# A nanobody against an Aspergillus RNase III domain-containing protein

Target sequence: MQSPRDFIEGAIAYNFKNKCIIDEAIQQTRNKRLAFLGDKVVALVIVDSWYRSKRSCGDGYKQLQNYASNRKLACQARGKHIDECIQPGPLNPLSSNPSIHSLATDVEAIVGAVWIDSGRNFGVVKGVMRRLELCPA

Starting nanobody, numbered sequentially along the chain: QVQLVESGGGLVQPRGSLRLSCAASGFTSSIFRMSWYRQAPGKEREMVSTILIRFGTTNYSDSVKGRFTISRDNAKNTVYLHMNSLKPEDTAVYYCNATTHLANPWGQGTQVTVSS

Backbone model:
């Protein structure tokens, strides 16, 4: 039977050398620091592509809104079934709706894990983000 | 829509056993995660056990590891919590939770009381 880790590796086309870091990324009680890092990595990849296009800063902000919003992150996670791999954190008993912010955090944590595990390899991380459709072609 | 009904709670002596059941109905094929949570008086609701439907992977809080087992039947509409070696500290209302794309429905809970 395929593990959640093996499923994610296939979905993002990246095989982790240190399996512990991807296991951390998919546990909501443990993944917030990776997600904080991953949030900045996602933005860096998008802004790097924007800078090379020589478009205005206004267009740069629009690119970030289009590719790095919590809604976009959550949408791509659901489309790749990454939400099915996540160990849950504490739940608010008064809420019956899945959190877009929580799932966006999980995606950011996975990208942060790739950044660390690849040795801060920009090209590898960009490849993962392209597979997740989180950056321009 | 997914509805959850818990059963199997009751009064038990220390070191005793219980089996809780959570029956799911409605769009049960949309469920990708089933969990047991519990809440003791004056405490926050805490995770007890989780099963990921696609993978069969289970997880347990440290306080119950080795004593409790989550399982699911072949029809995949019912999950169980097999509770062994019960302690007074396990006294709580136990809640079933399911996760879909659209919702995290909760059951109404079943009381487990482990007496002195």
């Amino acid at each position: 039977m395929q593990s959640p880790r093996d499923f994610i590796e296939g979905a993002i086309a990246y095989n982790f050398k240190n399996k512990c870091i991807i296991d951390e990324a998919i546990q909501q009680t443990r993944n917030k620091r990776l997600a904080f890092l991953g949030d900045k990595v996602v933005a860096l990849v998008i802004v790097d592509s924007w800078y090379r296009s020589k478009r205005s800063c206004g267009d740069g902000y629009k690119q970030l809104q289009n590719y790095a919003s919590n809604r976009k992150l959550a949408c791509q996670a659901r489309g790749k079934h990454i939400d099915e791999c996540i160990q849950p954190g504490p739940l608010n008993p008064l809420s019956s709706n899945p959190s877009i912010h929580s799932l966006a955090t999980d995606v950011e944590a996975i990208v942060g894990a790739v950044w660390i595990d690849s040795g801060r390899n920009f090209g590898v991380v960009k490849g993962v983000m392209r597979r997740l459709e989180l950056c321009p072609a | 829509q997914v509805q959850l009904v818990e059963s199997g709670g009751g009064l038990v002596q220390p070191r005793g056993s219980l089996r809780l059941s959570c029956a799911a109905s409605g769009f049960t094929s949309s469920i990708f995660r089933m969990s047991w949570y519990r809440q003791a008086p004056g405490k926050e609701r805490e995770m007890v056990s989780t099963i990921l439907i696609r993978f069969g992977t289970t997880n347990y809080s440290d306080s119950v590891k080795g004593r409790f087992t989550i399982s699911r039947d072949n029809a995949k509409n019912t999950v169980y919590l097999h509770m062994n070696s019960l302690k007074p500290e396990d006294t709580a209302v136990y809640y079933c939770n399911a996760t879909t794309h659209l919702a995290n429905p909760w059951g109404q809970g079943t009381q487990v009381t482990v007496s002195s």

All structures here are predicted, and every binding outcome is computed from them rather than measured.

## Around the target's Asp83 and Glu84

Is it worth mutating the binder's His101 to Asn?

Probably not; binding is predicted to fall sharply. His101, in CDR3, hydrogen-bonds to the target's Asp83. Asn loses that bond and instead makes one through its own backbone to target Arg78. Its shorter side chain may be unable to reach the carboxylate. The starting sequence remains the working design.

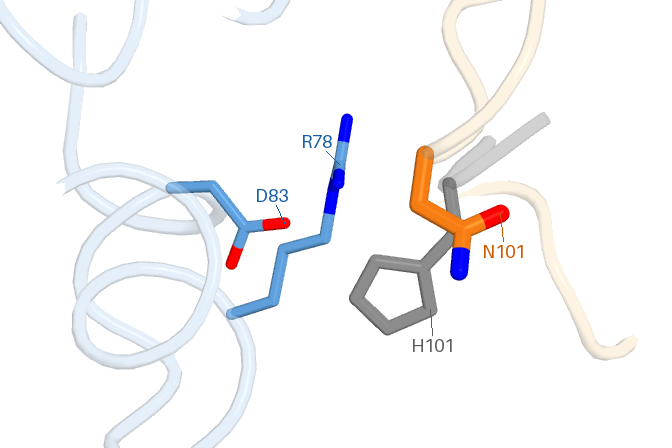
His101 to Asn near target Arg78 and Asp83, with the old side chain gray, the new one orange and target residues blue. In every panel, a dashed line is a polar contact in that particular model; the text counts only contacts that most of the models share.

How would you tag the binder's Arg54 to Glu variant: better, worse or tie?

Worse, by a large predicted margin. Arg54, in CDR2, rests against target Phe7 and forms a salt bridge with Glu84. The variant has no reliable pose, plausibly because reversing the charge turns attraction into repulsion. Arg54 stays.

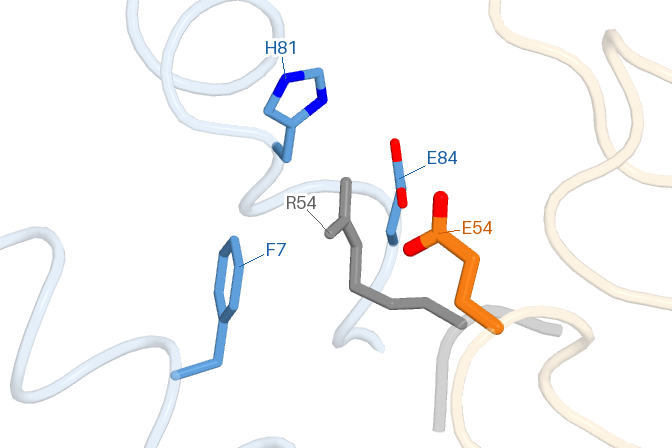
Arg54 to Glu, laid onto the earlier pose, with target Phe7, His81 and Glu84.

Do Thr100 to Gly, His101 to Val and Asn104 to Ser in CDR3 together strengthen, weaken or preserve binding?

They weaken it, by this estimate, and are dropped. Gly100, like Thr, only grazes the target. Ser104 improves on Asn's faint contact, packing against target Ser96 and Asn97 and hydrogen-bonding to the latter, while binder Thr99 now meets Pro98. But Val101 has no polar side chain for Asp83 and makes no stable contact. That loss may outweigh the gains, although this round cannot separate the mutations.

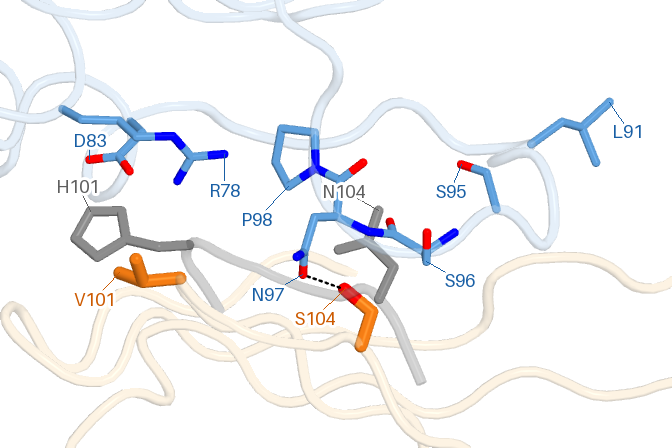
Asn104 to Ser and His101 to Val, with target Arg78, Asp83 and Ser95 through Pro98.

Would combining Phe55 to Arg, Thr57 to Leu and Leu102 to Ala give a better binder?

No, a much worse one is predicted, with no dependable pose. In the working design, CDR2's Phe55 lies against target Ser3, Pro4, Phe7 and Cys85, whereas Thr57 and Leu102 only brush the surface. A charge on that largely nonpolar patch is a likely problem, though not tested alone. None is kept.

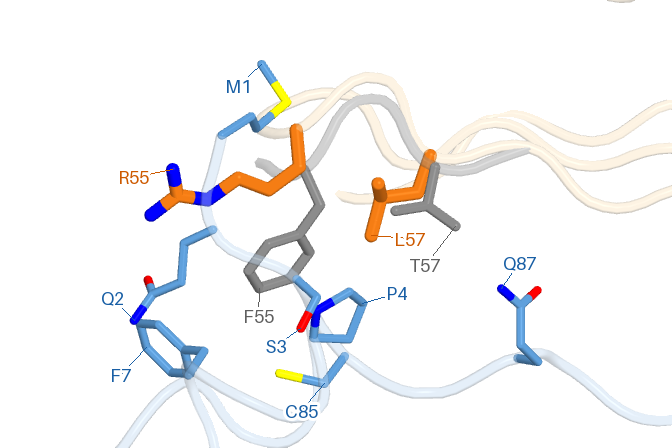
Phe55 to Arg and Thr57 to Leu, laid onto the earlier pose, with target Ser3, Pro4, Phe7, Cys85 and Gln87.

Is Phe32 to Glu a worthwhile mutation for the binder?

Probably not; a steep drop in binding is expected. Phe32, in CDR1, packs against target Asp83 and Glu84. With Glu, the nanobody cannot be placed with confidence, and a carboxylate beside two acidic residues would likely be repelled. Phe32 is retained.

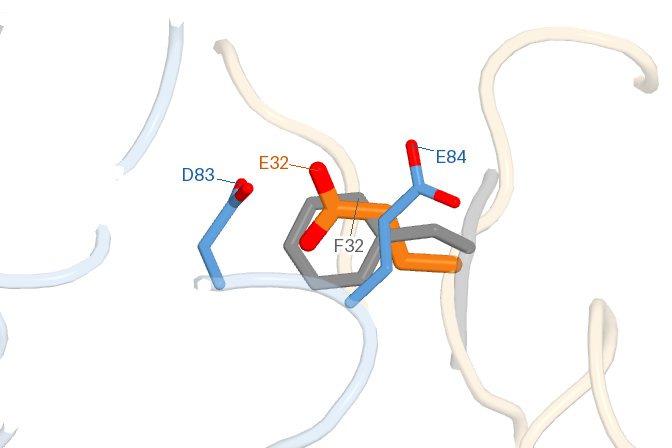
Phe32 to Glu beside target Asp83 and Glu84.

## The CDR3 edge and the CDR2 face

Is the binder's Asn104 to Tyr variant better, worse or a tie?

A predicted tie. Asn104 only skims the target loop from Ser95 to Pro98. Tyr packs against Leu91, Asn97 and Pro98, and its backbone hydrogen-bonds to that of Ser96. The position seems to have room for a ring, but extra contact brings no clear gain, so the working design is unchanged.

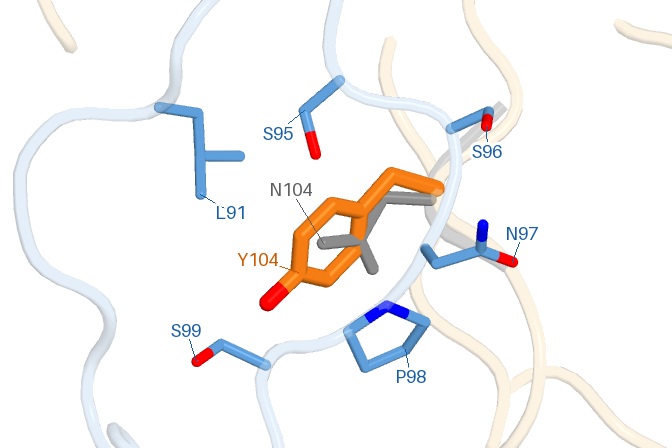
Asn104 to Tyr, with target Leu91 and Ser95 through Ser99.

What is your best estimate for binding when the nanobody takes Phe32 to Met, Phe55 to Tyr and Ala103 to Ser?

It weakens greatly, by this estimate, and no trustworthy pose emerges. Both phenylalanines pack against the target in the working design, while Ala103 hardly reaches it. Tyr's hydroxyl may fit poorly near target Phe7 and Cys85, or Met may be a poor substitute beside Asp83 and Glu84. The cause is unresolved, and all three are discarded.

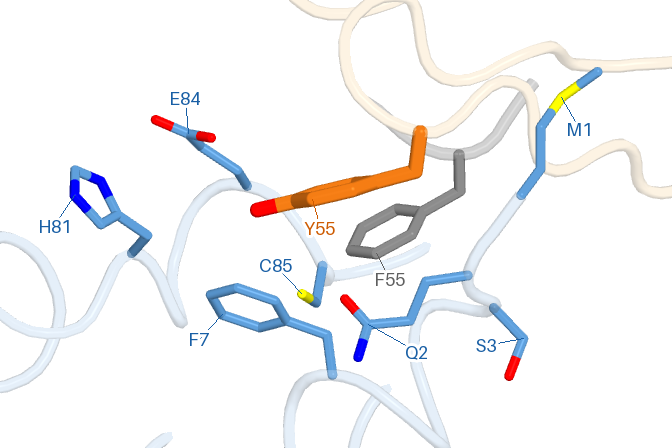
Phe55 to Tyr, with target Ser3, Phe7, Glu84 and Cys85.

Would ordering Leu52 to Phe get you a better binder?

No, a worse one, according to the prediction. Leu52, in CDR2, sits against target Cys85 and Gln87. Phe keeps Gln87 but trades Cys85 for Pro4, and binder Arg54 picks up contact with His81. Both side chains are hydrophobic, so Leu's shape probably suits this spot better. Leu52 stays.

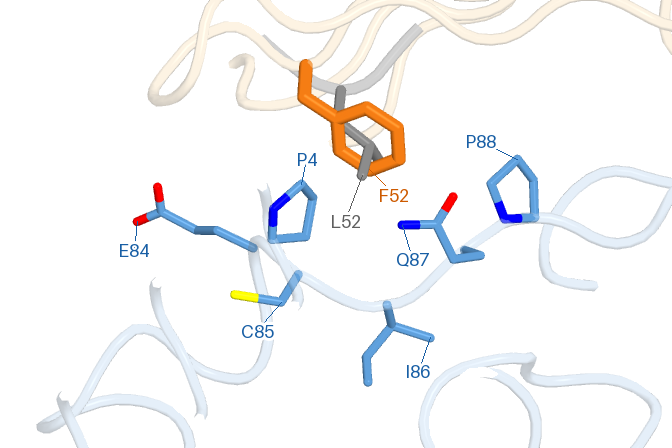
Leu52 to Phe, with target Pro4 and Glu84 through Pro88.

Are Arg54 to Thr, Phe55 to Trp and Leu102 to Ser worth making together in the binder?

Probably not; predicted binding falls a long way, and the pose becomes uncertain. Thr cannot form Arg54's salt bridge with target Glu84, and Trp may be too bulky for Phe55's place by Pro4 and Phe7. Ser replaces a Leu with little contact. Their separate effects are unknown, and none is adopted.

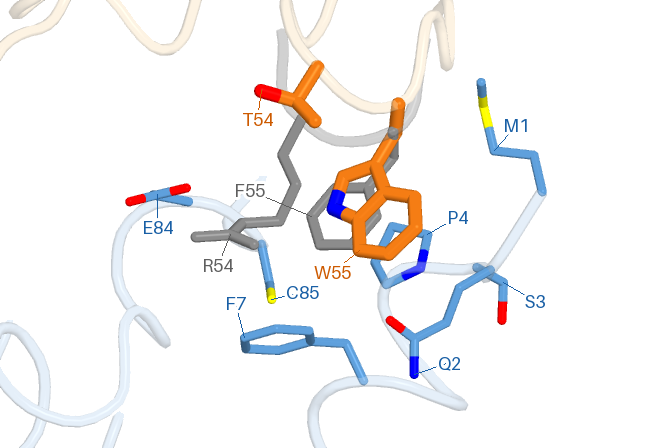
Phe55 to Trp and Arg54 to Thr, laid onto the earlier pose, with target Pro4, Phe7, Glu84 and Cys85.

## CDR3 along the target's Ser96 to Pro98 loop

Which tag fits a binder with Phe32 to Ile, His101 to Gln and Asn104 to Gln: better, worse or tie?

Better, as modelled. Ile32 preserves the packing on target Asp83 and Glu84. Gln101 keeps the hydrogen bond to Asp83, packs against Arg78 and bonds to it through its own backbone. Gln is longer than Asn, which may explain why it reaches Asp83 where Asn did not.

Gln104 settles against target Asn97 and Pro98, with a backbone-to-backbone bond to Ser96, and binder Arg33 gains a bond to Asp83's backbone. No single mutation can take the credit; all three enter the working design.

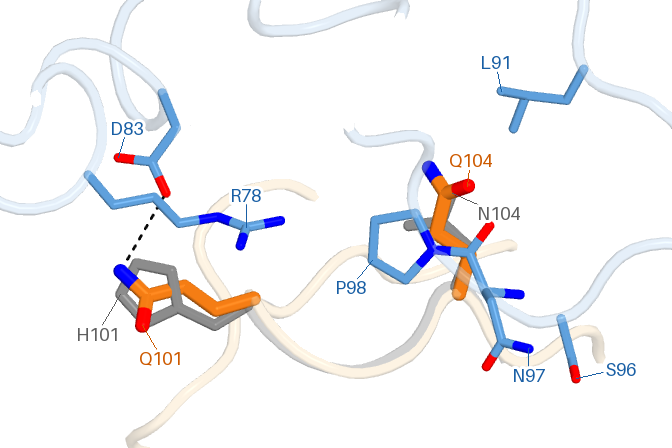
Asn104 to Gln and His101 to Gln, with target Arg78, Asp83, Leu91 and Ser96 through Pro98.

Does the binder's Ala103 to Leu mutation strengthen, weaken or preserve binding?

It strengthens it, by this estimate, and is carried forward. Ala only grazes target Ser96 and Pro98, and Leu adds just a light touch on Asn97, so its own contacts hardly explain the gain. Binder Gln101 now hydrogen-bonds to the backbone of target Arg78, suggesting that Leu may help position CDR3.

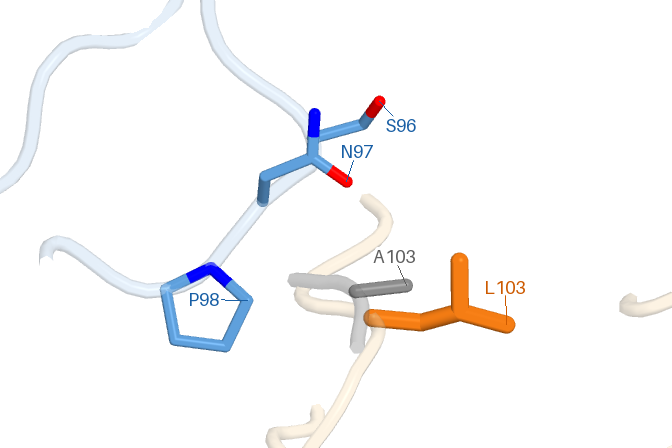
Ala103 to Leu beside target Ser96, Asn97 and Pro98.

Would Thr57 to Ser, Leu102 to Ala and Gln104 to Asn improve on the working design?

No, the binder is predicted to be much worse. Ser57 packs against target Pro4, which Thr only brushed, and Ala102 remains as peripheral as Leu. Asn104 keeps its contacts with Ser96, Asn97 and Pro98 but loses the one Gln makes with Leu91 in the working design. These small differences do not readily explain so large a drop. The mutations are set aside.

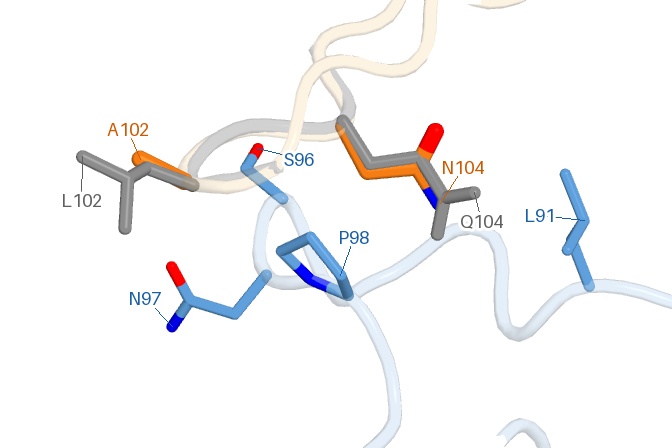
Gln104 to Asn and Leu102 to Ala, with target Leu91 and Ser96 through Pro98.

## Around the target's Cys85 to Pro88

Is it worth giving the binder Asn59 to Arg, Thr100 to Glu and Leu103 to Tyr?

Probably not; a large loss of binding is predicted, with no convincing pose. Asn59, in CDR2, packs against target Gln87, while Thr100 and Leu103 lie at the fringe near Pro98. Arg might crowd Gln87, or the other two might disturb CDR3. The working design stands.

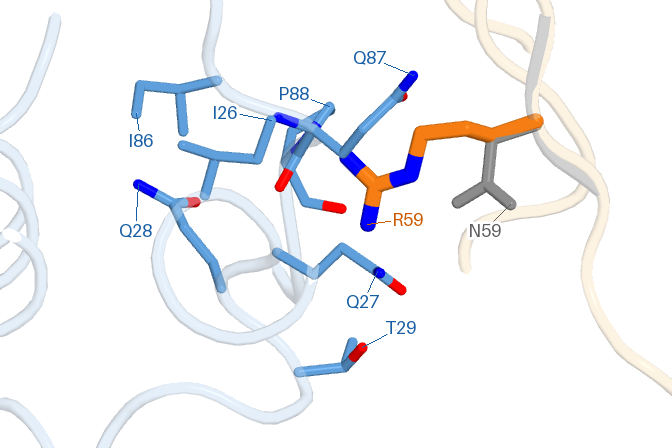
Asn59 to Arg, laid onto the earlier pose, with target Ile26 through Thr29 and Ile86 through Pro88.

Better, worse or tie: Ile32 to His, Leu52 to Ala and Asn97 to Thr in the binder?

Far worse, in the prediction. His32 keeps Ile's packing and adds contact with target His81 and a hydrogen bond to Asp83. However, Ala52 loses Cys85 and Gln87, and the binder's Thr97 gives up a faint touch on target Leu91.

The pose shifts. Binder Arg54 gains a bond to His81 and Asn59 moves from Gln87 to Pro88, while framework Tyr37 and Arg45 lose their hold on target Gly89 and Pro93. A gap left at position 52 could drive this, but that is not isolated. None is kept.

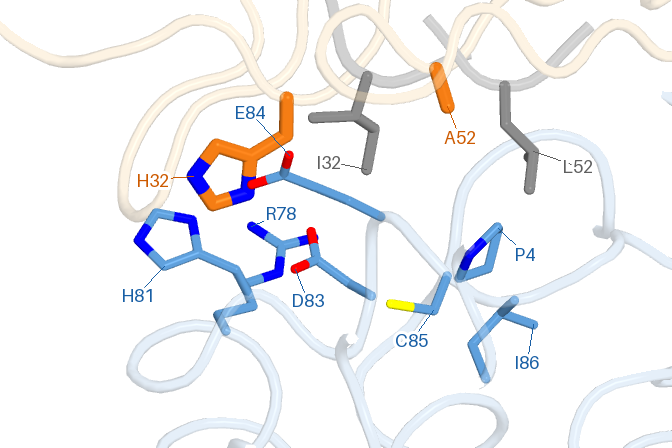
Ile32 to His and Leu52 to Ala, with target His81 and Asp83 through Ile86.

How do you expect binding to respond to Ile32 to Ala, Arg33 to Gln and Leu52 to Asp in the nanobody?

It weakens sharply, by this estimate, leaving no reliable pose. Arg33, in CDR1, bonds to the backbones of target Asp83 and Ile86 and packs against Pro88, a reach Gln may lack. Ala32 offers less packing surface, and Asp52 brings charge where Leu met Cys85. Any of these could contribute, and all are dropped.

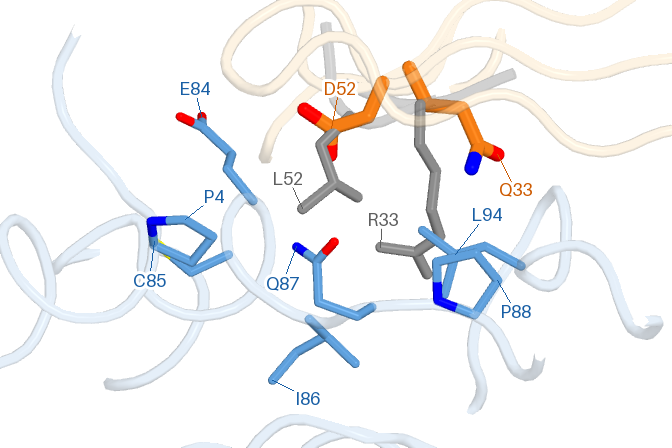
Leu52 to Asp and Arg33 to Gln, with target Pro4 and Glu84 through Pro88.

## What this target wants

The best design carries Phe32 to Ile, His101 to Gln, Ala103 to Leu and Asn104 to Gln. It is predicted to bind far better than the start, with a confidently modelled interface.

Final sequence: QVQLVESGGGLVQPRGSLRLSCAASGFTSSIIRMSWYRQAPGKEREMVSTILIRFGTTNYSDSVKGRFTISRDNAKNTVYLHMNSLKPEDTAVYYCNATTQLLQPWGQGTQVTVSS

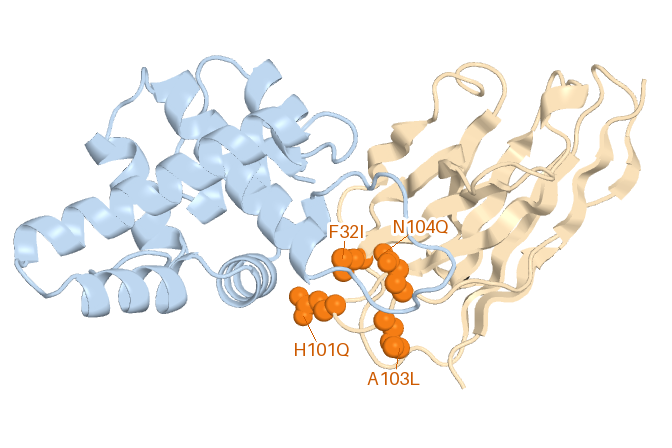
The final complex, with the target pale blue, the binder pale orange and side chains that differ from the start as orange spheres.

At the target's Asp83 and Glu84, the predictions favor a positive Arg54, a nonpolar residue such as Ile at binder position 32, and a hydrogen-bonding side chain at 101 long enough to reach Asp83, such as Gln. They also favor Leu52 against target Cys85 and Gln87, and Leu over Ala at 103. Phe55 against target Pro4 and Phe7, and Arg33 along the target backbone, look worth keeping, though neither was changed alone.

Binder position 104 accommodates Gln or Tyr against the target loop. Thr50, Asn59 and framework Tyr37, Arg45 and Trp106 complete the interface, meeting the stretch from target Gln87 to Ser95.

The predictions argue against acidic side chains at binder positions 32 and 54, Asn at 101 and Phe at 52, and against assuming that added contacts alone mean tighter binding.